The target is a stress-response A/B barrel domain-containing protein from unclassified Acidobacteriota, possibly a single domain of it: MIRHIVLFNLKPDLEAADRDWLFGQIQGLGKIASARRLAINRLLDPREGWYKERISAEYGWALTMEFDDEDGLYAYQKDPQHVTVAAEIRKRVTNIKVVDFVNVTTFAG

The starting binder is a 121-residue nanobody: QVQLQESGGGLEQPGGSLRLSCATSGVIFGFLATGWYRQAPGKQRELVATFATDGSTYYADFVEGRFTISRDNAKNTVYLQMNGLRPEDTAVYYCHAVYDSGRDYLFDDYWGQGTQVTVSS

Predicted starting complex, target first:
Amino acid sequence: MIRHIVLFNLKPDLEAADRDWLFGQIQGLGKIASARRLAINRLLDPREGWYKERISAEYGWALTMEFDDEDGLYAYQKDPQHVTVAAEIRKRVTNIKVVDFVNVTTFAG
Amino acid sequence: QVQLQESGGGLEQPGGSLRLSCATSGVIFGFLATGWYRQAPGKQRELVATFATDGSTYYADFVEGRFTISRDNAKNTVYLQMNGLRPEDTAVYYCHAVYDSGRDYLFDDYWGQGTQVTVSS
Repeated sequence: MIRHIVLFNLKPDLEAADRDWLFGQIQGLGKIASARRLAINRLLDPREGWYKERISAEYGWALTMEFDDEDGLYAYQKDPQHVTVAAEIRKRVTNIKVVDFVNVTTFAG
Repeated sequence: QVQLQESGGGLEQPGGSLRLSCATSGVIFGFLATGWYRQAPGKQRELVATFATDGSTYYADFVEGRFTISRDNAKNTVYLQMNGLRPEDTAVYYCHAVYDSGRDYLFDDYWGQGTQVTVSS
């Protein structure tokens, strides 16, 4: 299992309607068969000040999803819907960082 | 610079057909995806259909099998065949192409100027 994480910041002058439109486009990526558990996540504002001072606040948003393997990841990356939505994301963010993790162990919880 | 030129719009009756064309000035094979958006007055634009370099396609749900996207590599042209036209298909249709500049994870895009499609009620 590969965990795909896209950290991003929205442009500060982005209108709420345009943000909502973009997130609707991103939500549509969940129709791509290989992409599992697609989620848009907002940065937590920690209640505890001691914790807030110890964690990064560099990115305000994260798009997260899972793939069974690299074949699924590359099928997603090449998917025409994803390619098109990625171009729309580019116009609306100031910075982005993408990381892919390969799962080593999952502990029962 | 890549330029996209749409044509084939016009006025049509409900149930009728139109074929939109998007000619590119430049190498069309450099695009990751080429397709069509539409925008009706007072509405946000929406993705209609797109065609990836590997031949795979995407269609929005509202298309309902009525439209077909295709590509002619020899003419550097992408087509949208629109059948079963409805008044709600009335919009400006924009050709849109996505290009990988190699600069970062995200892609650049290009837009045409649009072609008007009007379906009478």

The site is mostly helical. It centres on the target's P80 to K91, with A17, W21 and K31 met by the nanobody's framework, and the strand residues H4, I96 and V98 met by its CDR3. Numbering runs sequentially along each chain rather than following an antibody scheme.

All structures and effects on binding here are inferred by computation, not observed. Each design mutates the best nanobody so far, called the template, and is compared with it.

## Design 1: A33V

A33V scores below the template, which is still the starting nanobody. A33, in CDR1, rests against the target's V83, and with valine the complex can no longer be modelled reliably. A branched side chain may be too bulky here.

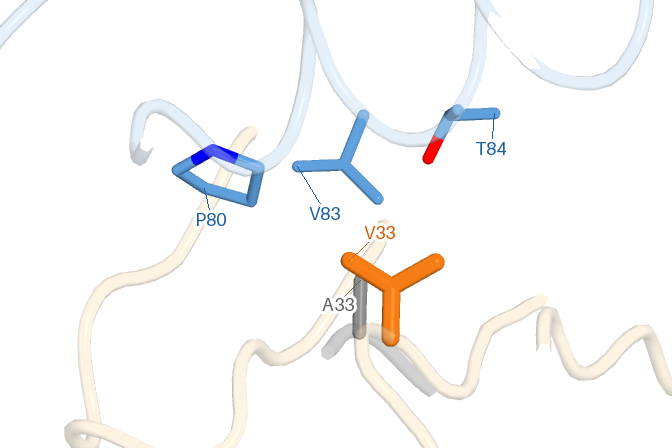
A33V beside the target's P80, V83 and T84, with the old side chain gray, the new one orange and target residues blue. In every panel, a dashed line is a polar contact in that particular model; only those that persist from model to model count as bonds in the text.

## Design 2: A33G

A33G also scores below the template, again without a dependable binding orientation. Glycine removes the methyl group that meets the target's V83 and makes the backbone more flexible. With both larger and smaller residues losing, alanine seems a close fit.

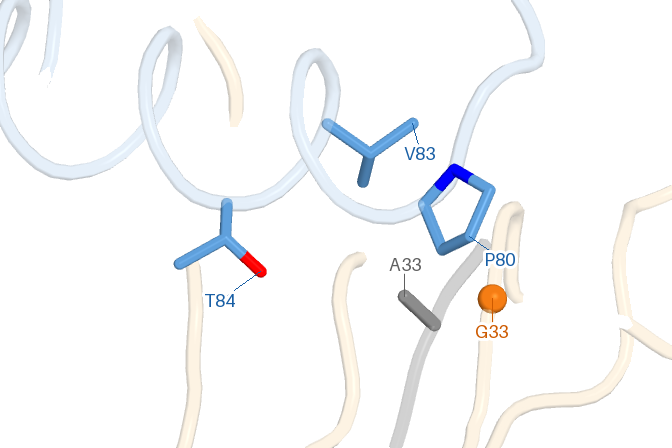
A33G with the target's P80, V83 and T84.

## Design 3: D108Y

D108Y is expected to reduce affinity. In CDR3, D108 forms a salt bridge with the target's R90, which neutral tyrosine cannot do. That loss may matter on this template, but the modelled complex is too uncertain to show what the ring does.

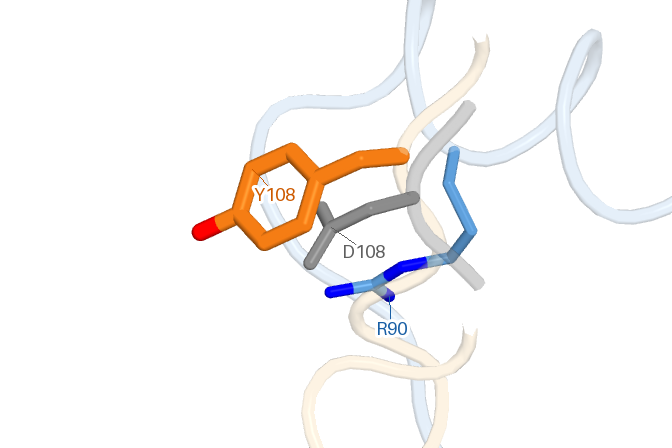
D108Y with the target's R90.

## Design 4: F107P

F107P scores far above the template and replaces it. Phenylalanine lies against the target's V83 and A86, whereas proline sits on A86 and A87. These alanines offer a shallow nonpolar surface that plausibly suits a compact ring, and proline may also stiffen CDR3. The gain comes even though the binder's Y105 loses its packing against target Q77.

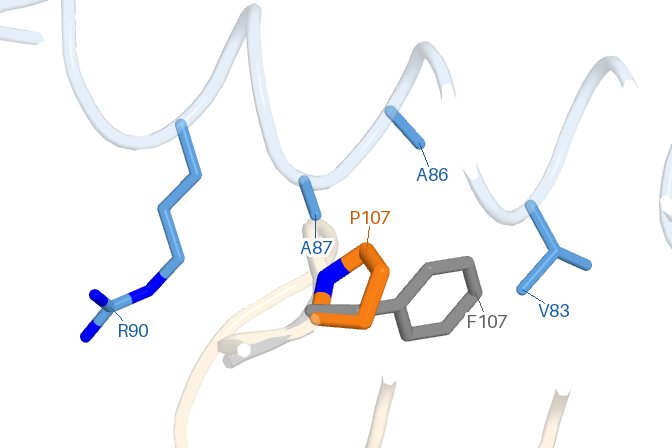
F107P with the target's V83, A86, A87 and R90.

## Design 5: L106G

Affinity is expected to fall with L106G. Leucine nestles among the target's I89, R90 and I96, while glycine makes no lasting contact. The binder's neighbouring Y105 and P107 lose contacts too, and new hydrogen bonds elsewhere do not compensate. Leucine appears to be a hydrophobic anchor for the loop.

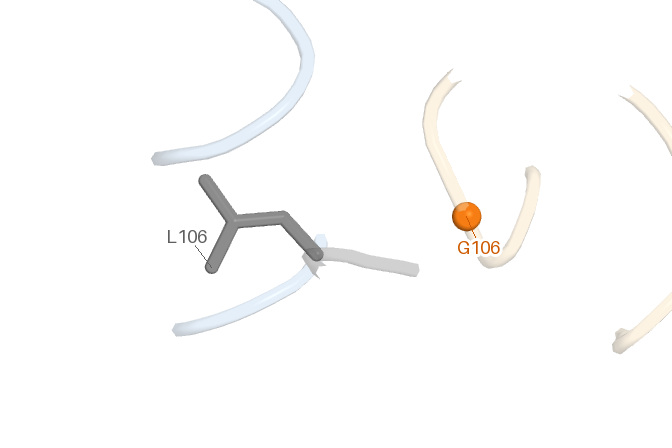
L106G, with the old binder overlaid on the new pose and no target residue near enough to draw.

## Design 6: Y58T

Y58T scores far below the template. This CDR2 tyrosine covers the target's P80 and Q81, and the threonine variant has no reliable placement. Aromatic rings stack well against proline, and threonine is probably too short to supply that surface.

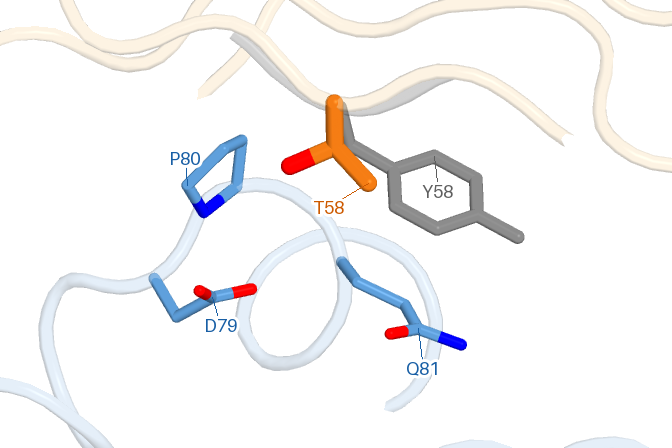
Y58T overlaid on the earlier design's pose, with the target's D79, P80 and Q81.

## Design 7: D109S

D109S is expected to enhance affinity and joins F107P in the template. Aspartate forms a salt bridge with the target's K91 but also lies near the negative E88. Serine instead hydrogen-bonds to E88 and makes a backbone hydrogen bond with K91.

Relief of charge repulsion likely outweighs the lost salt bridge. The binder's H96 and W111 also engage target E88 now, and its T50 gains a hydrogen bond to target T84.

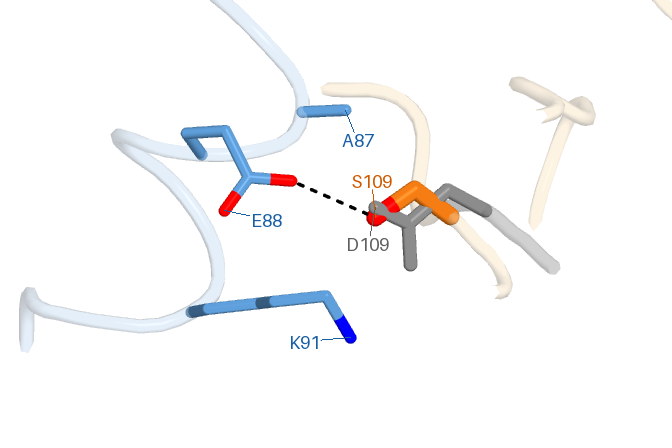
D109S with the target's A87, E88 and K91.

## Design 8: T57F/D104W/L106Q/P107R

T57F/D104W/L106Q/P107R is expected to reduce affinity sharply. W104 gives up the salt bridge to the target's R90, Q106 leaves the hydrophobic patch, and R107 brings a positive charge close to that same arginine. F57, like threonine, only grazes target P80. The CDR3 changes all look unfavourable, but their effects cannot be separated.

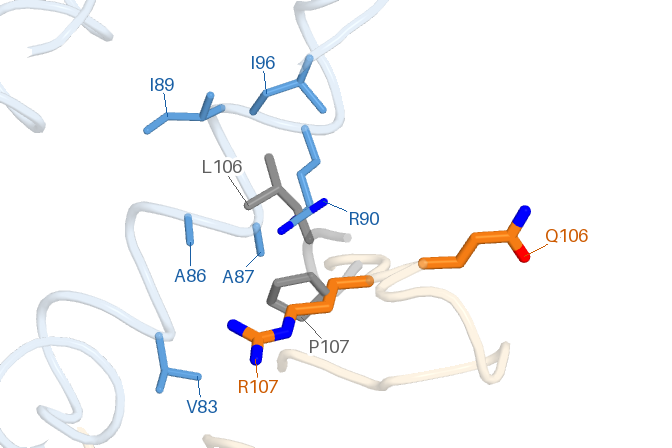
P107R and L106Q with the target's V83, A86, A87, I89, R90 and I96.

## Design 9: D104Y

D104Y scores below the template. Aspartate pairs with the target's R90, whereas tyrosine finds no stable partner. The binder's L106, P107 and D108 also lose some packing, suggesting that the salt bridge helps seat the surrounding loop.

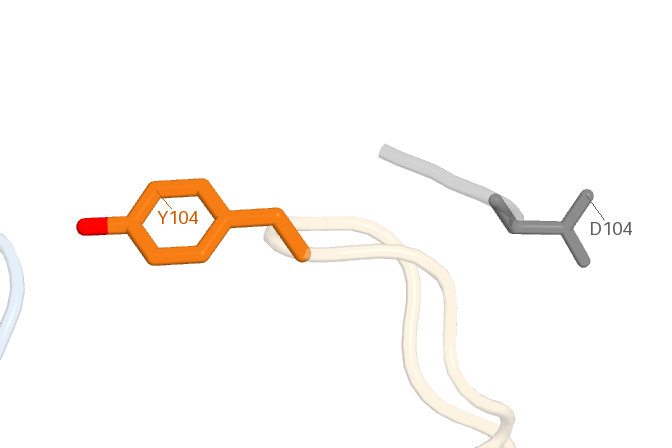
D104Y, with the old binder overlaid on the new pose and no target residue within drawing range.

## Design 10: Y58F/S101G/D108L/S109T

Y58F/S101G/D108L/S109T falls far below the template in score. F58 keeps the contacts with the target's P80 and Q81, and G101 loses only a marginal one with R90. L108 forfeits aspartate's salt bridges to target R90 and K91, and T109 bonds to K91 but no longer to E88. The binder's D104 loses its salt bridge too, so weakened polar pairing is a plausible shared cause.

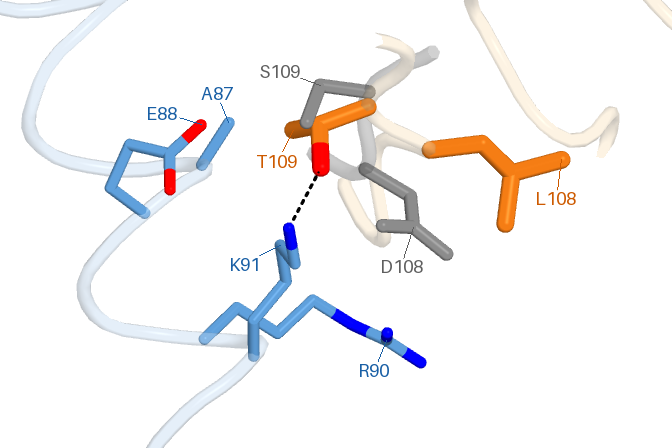
S109T and D108L with the target's A87, E88, R90 and K91.

## Design 11: P107W

P107W is expected to reduce affinity. Tryptophan trades proline's contacts for the target's V83 and A86, the residues the original phenylalanine touched. Meanwhile, binder L106 slips off target I89 and I96, and binder D104 loses its salt bridge. A large ring here seems to unseat its neighbours.

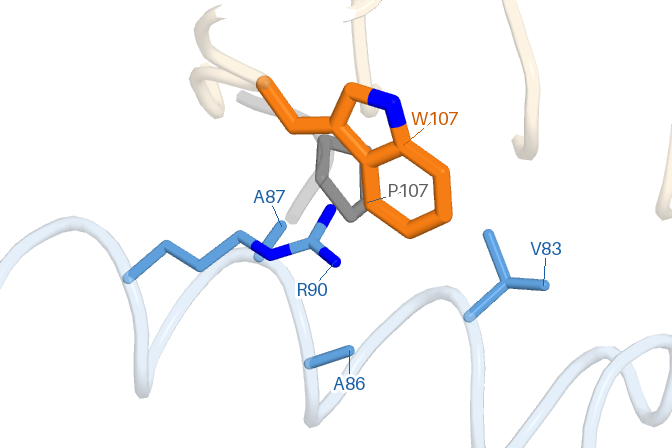
P107W with the target's V83, A86, A87 and R90.

## Design 12: S56N/Y58I/L106S/D108G

A large drop in affinity is expected for S56N/Y58I/L106S/D108G. It alters both S56 and Y58 over the target's P80, and removes the leucine anchor and the charge facing target R90 and K91. No trustworthy complex emerges, so the loss cannot be traced to any one mutation.

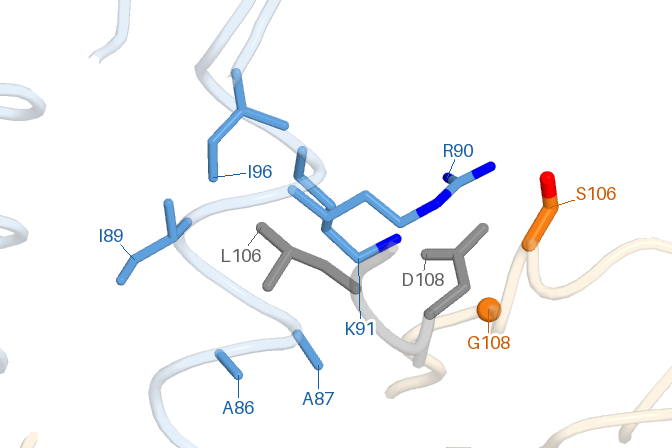
L106S and D108G overlaid on the earlier design's pose, with the target's A86, A87, I89, R90, K91 and I96.

## Design 13: S101A/L106F/P107D/S109D

S101A/L106F/P107D/S109D scores far below the template. A101, F106 and D107 make no persistent contact, leaving the hydrophobic sites of leucine and proline unfilled. D109 regains the salt bridge to the target's K91, but also the unfavourable proximity to E88. Several of these changes could contribute.

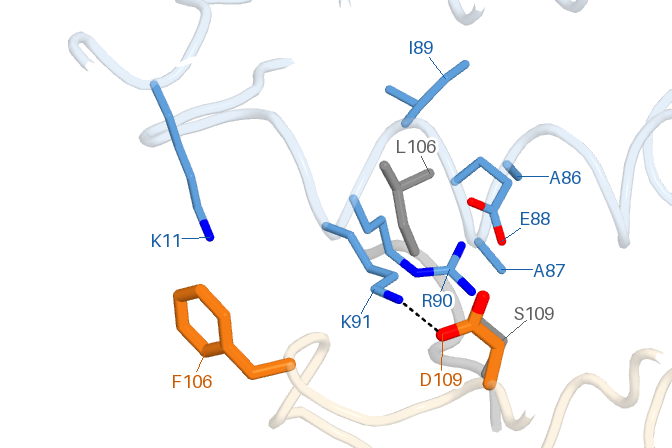
S109D and L106F with the target's A86, A87, E88, I89, R90 and K91.

## Design 14: F29S/F31L/S101A/D108Y

F29S/F31L/S101A/D108Y scores above the template, and all four mutations are carried forward. CDR1 positions 29 and 31 have no stable target contact before or after, and position 101 still only brushes the target's R90. Y108 replaces aspartate's salt bridges with packing and a hydrogen bond to R90. Nearby, binder Y105 gains contacts with target H4 and Q77, and binder L106 reaches target A86.

D108Y alone lost on the starting nanobody, so its effect may depend on context. The gain here belongs to the combination.

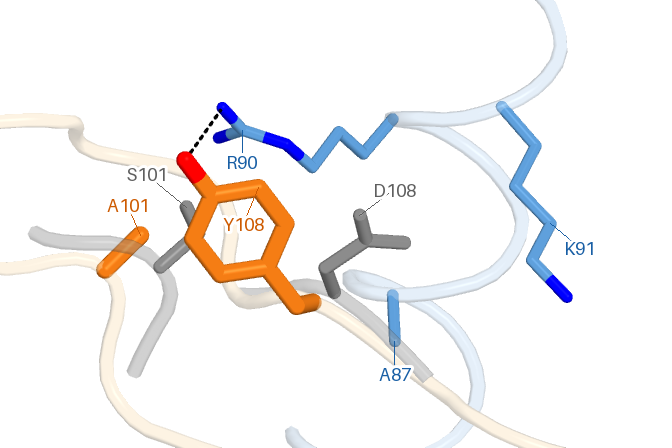
D108Y and S101A with the target's A87, R90 and K91.

## Design 15: Y58G

Y58G is expected to reduce affinity. Glycine leaves the target's P80 and Q81 without their aromatic partner, and the binder's L47 and T50 lose hold of target T84. A complex is still modelled, but as with threonine, the ring appears to be missed.

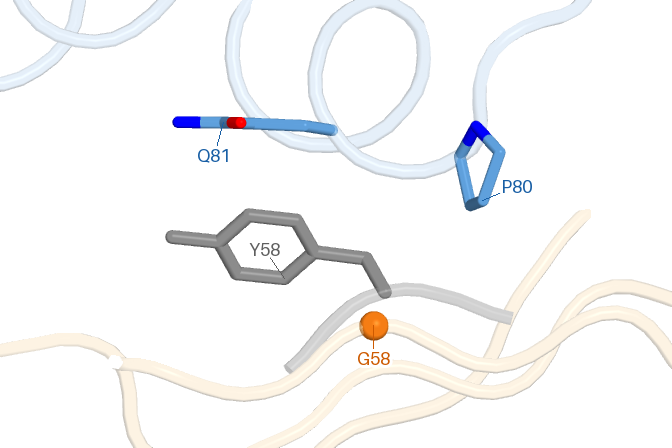
Y58G with the target's P80 and Q81.

## Design 16: Y58H/Y105S/L106F/P107L

With Y58H/Y105S/L106F/P107L, the score drops far below the template's. H58 keeps the target's Q81 but not P80, while L107 preserves the contacts with A86 and A87. S105 and F106 both disengage, probably costing CDR3 its hold on the target's strands. Phenylalanine again fails to fill leucine's place, though it is never tested alone.

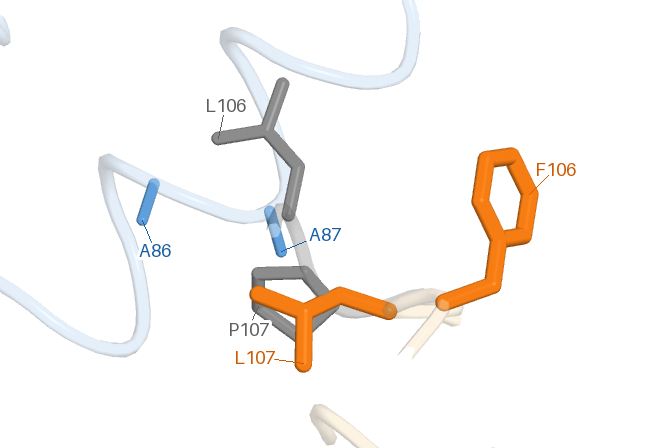
L106F and P107L, with the old binder overlaid on the new pose, beside the target's A86 and A87.

## Design 17: T57N

T57N scores about level with the template and is not kept. Both small polar side chains merely skim the target's P80, which suggests that this CDR2 position contributes little directly.

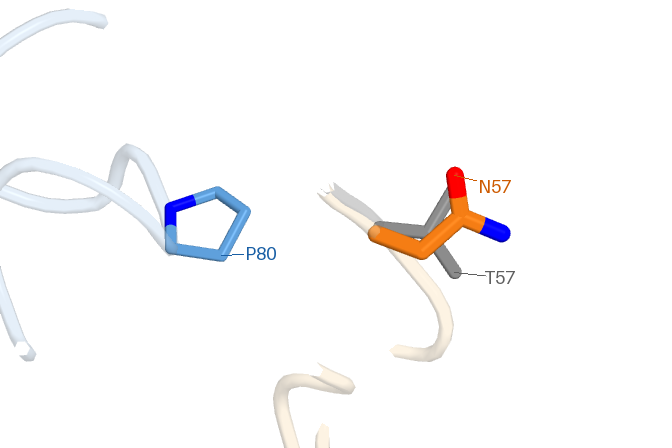
T57N with the target's P80.

## Design 18: A33P

A33P is expected to reduce affinity greatly, and its placement is uncertain. Alanine now has only faint contact with the target's V83, so lost packing hardly explains the result. Given that valine and glycine also lose, this position may be sensitive to both side-chain size and backbone shape.

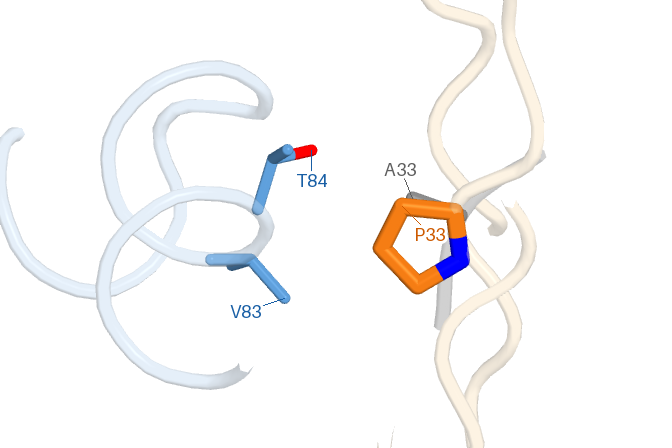
A33P with the target's V83 and T84.

## Design 19: Y105T

Y105T scores below the template. Tyrosine hydrogen-bonds to the target's H4 and Q77 and packs against its Q77 and V98, while threonine touches only target I96. Threonine also has a hydroxyl, but apparently lacks the reach to use it here.

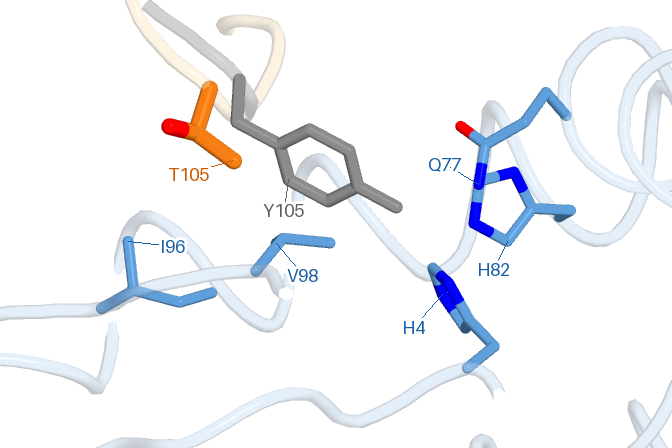
Y105T with the target's H4, Q77, H82, I96 and V98.

## What the predictions favor

The best nanobody is design 14, which carries F29S/F31L/S101A/F107P/D108Y/D109S and scores far above the start: QVQLQESGGGLEQPGGSLRLSCATSGVISGLLATGWYRQAPGKQRELVATFATDGSTYYADFVEGRFTISRDNAKNTVYLQMNGLRPEDTAVYYCHAVYDAGRDYLPYSYWGQGTQVTVSS

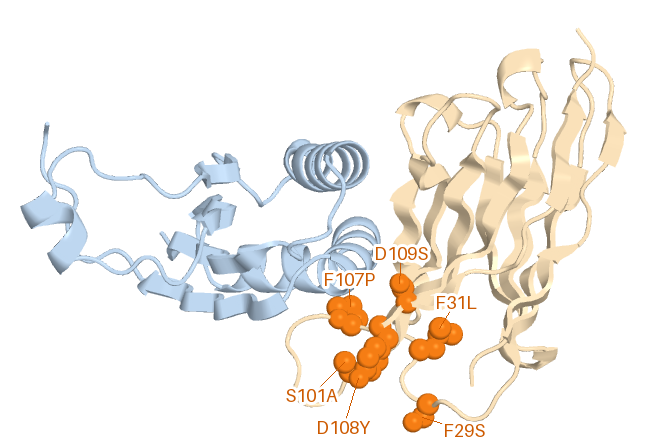
The final complex, with the target pale blue, the binder pale orange and side chains that differ from the start as orange spheres.

The predictions favor a CDR3 fitted closely to the target's helix and adjoining strands. That means a long, hydrogen-bonding tyrosine at binder position 105 for target H4 and Q77, leucine at 106 for target I89 and I96, and compact proline at 107 over target A86 and A87.

The charged residues need different partners. Target R90 is served by binder D104 and, in the final context, Y108. Between the target's oppositely charged E88 and K91, neutral serine at 109 is preferred. Outside CDR3, the predictions favor keeping the binder's aromatic Y58 over target P80 and Q81, and alanine at 33. The framework contacts with target W21, K31 and T84 remain untested by mutation.

The changes to avoid are replacing A33, shrinking Y58, Y105 or L106, removing the charge of D104, and putting a large aromatic at 107 or an acid at 109.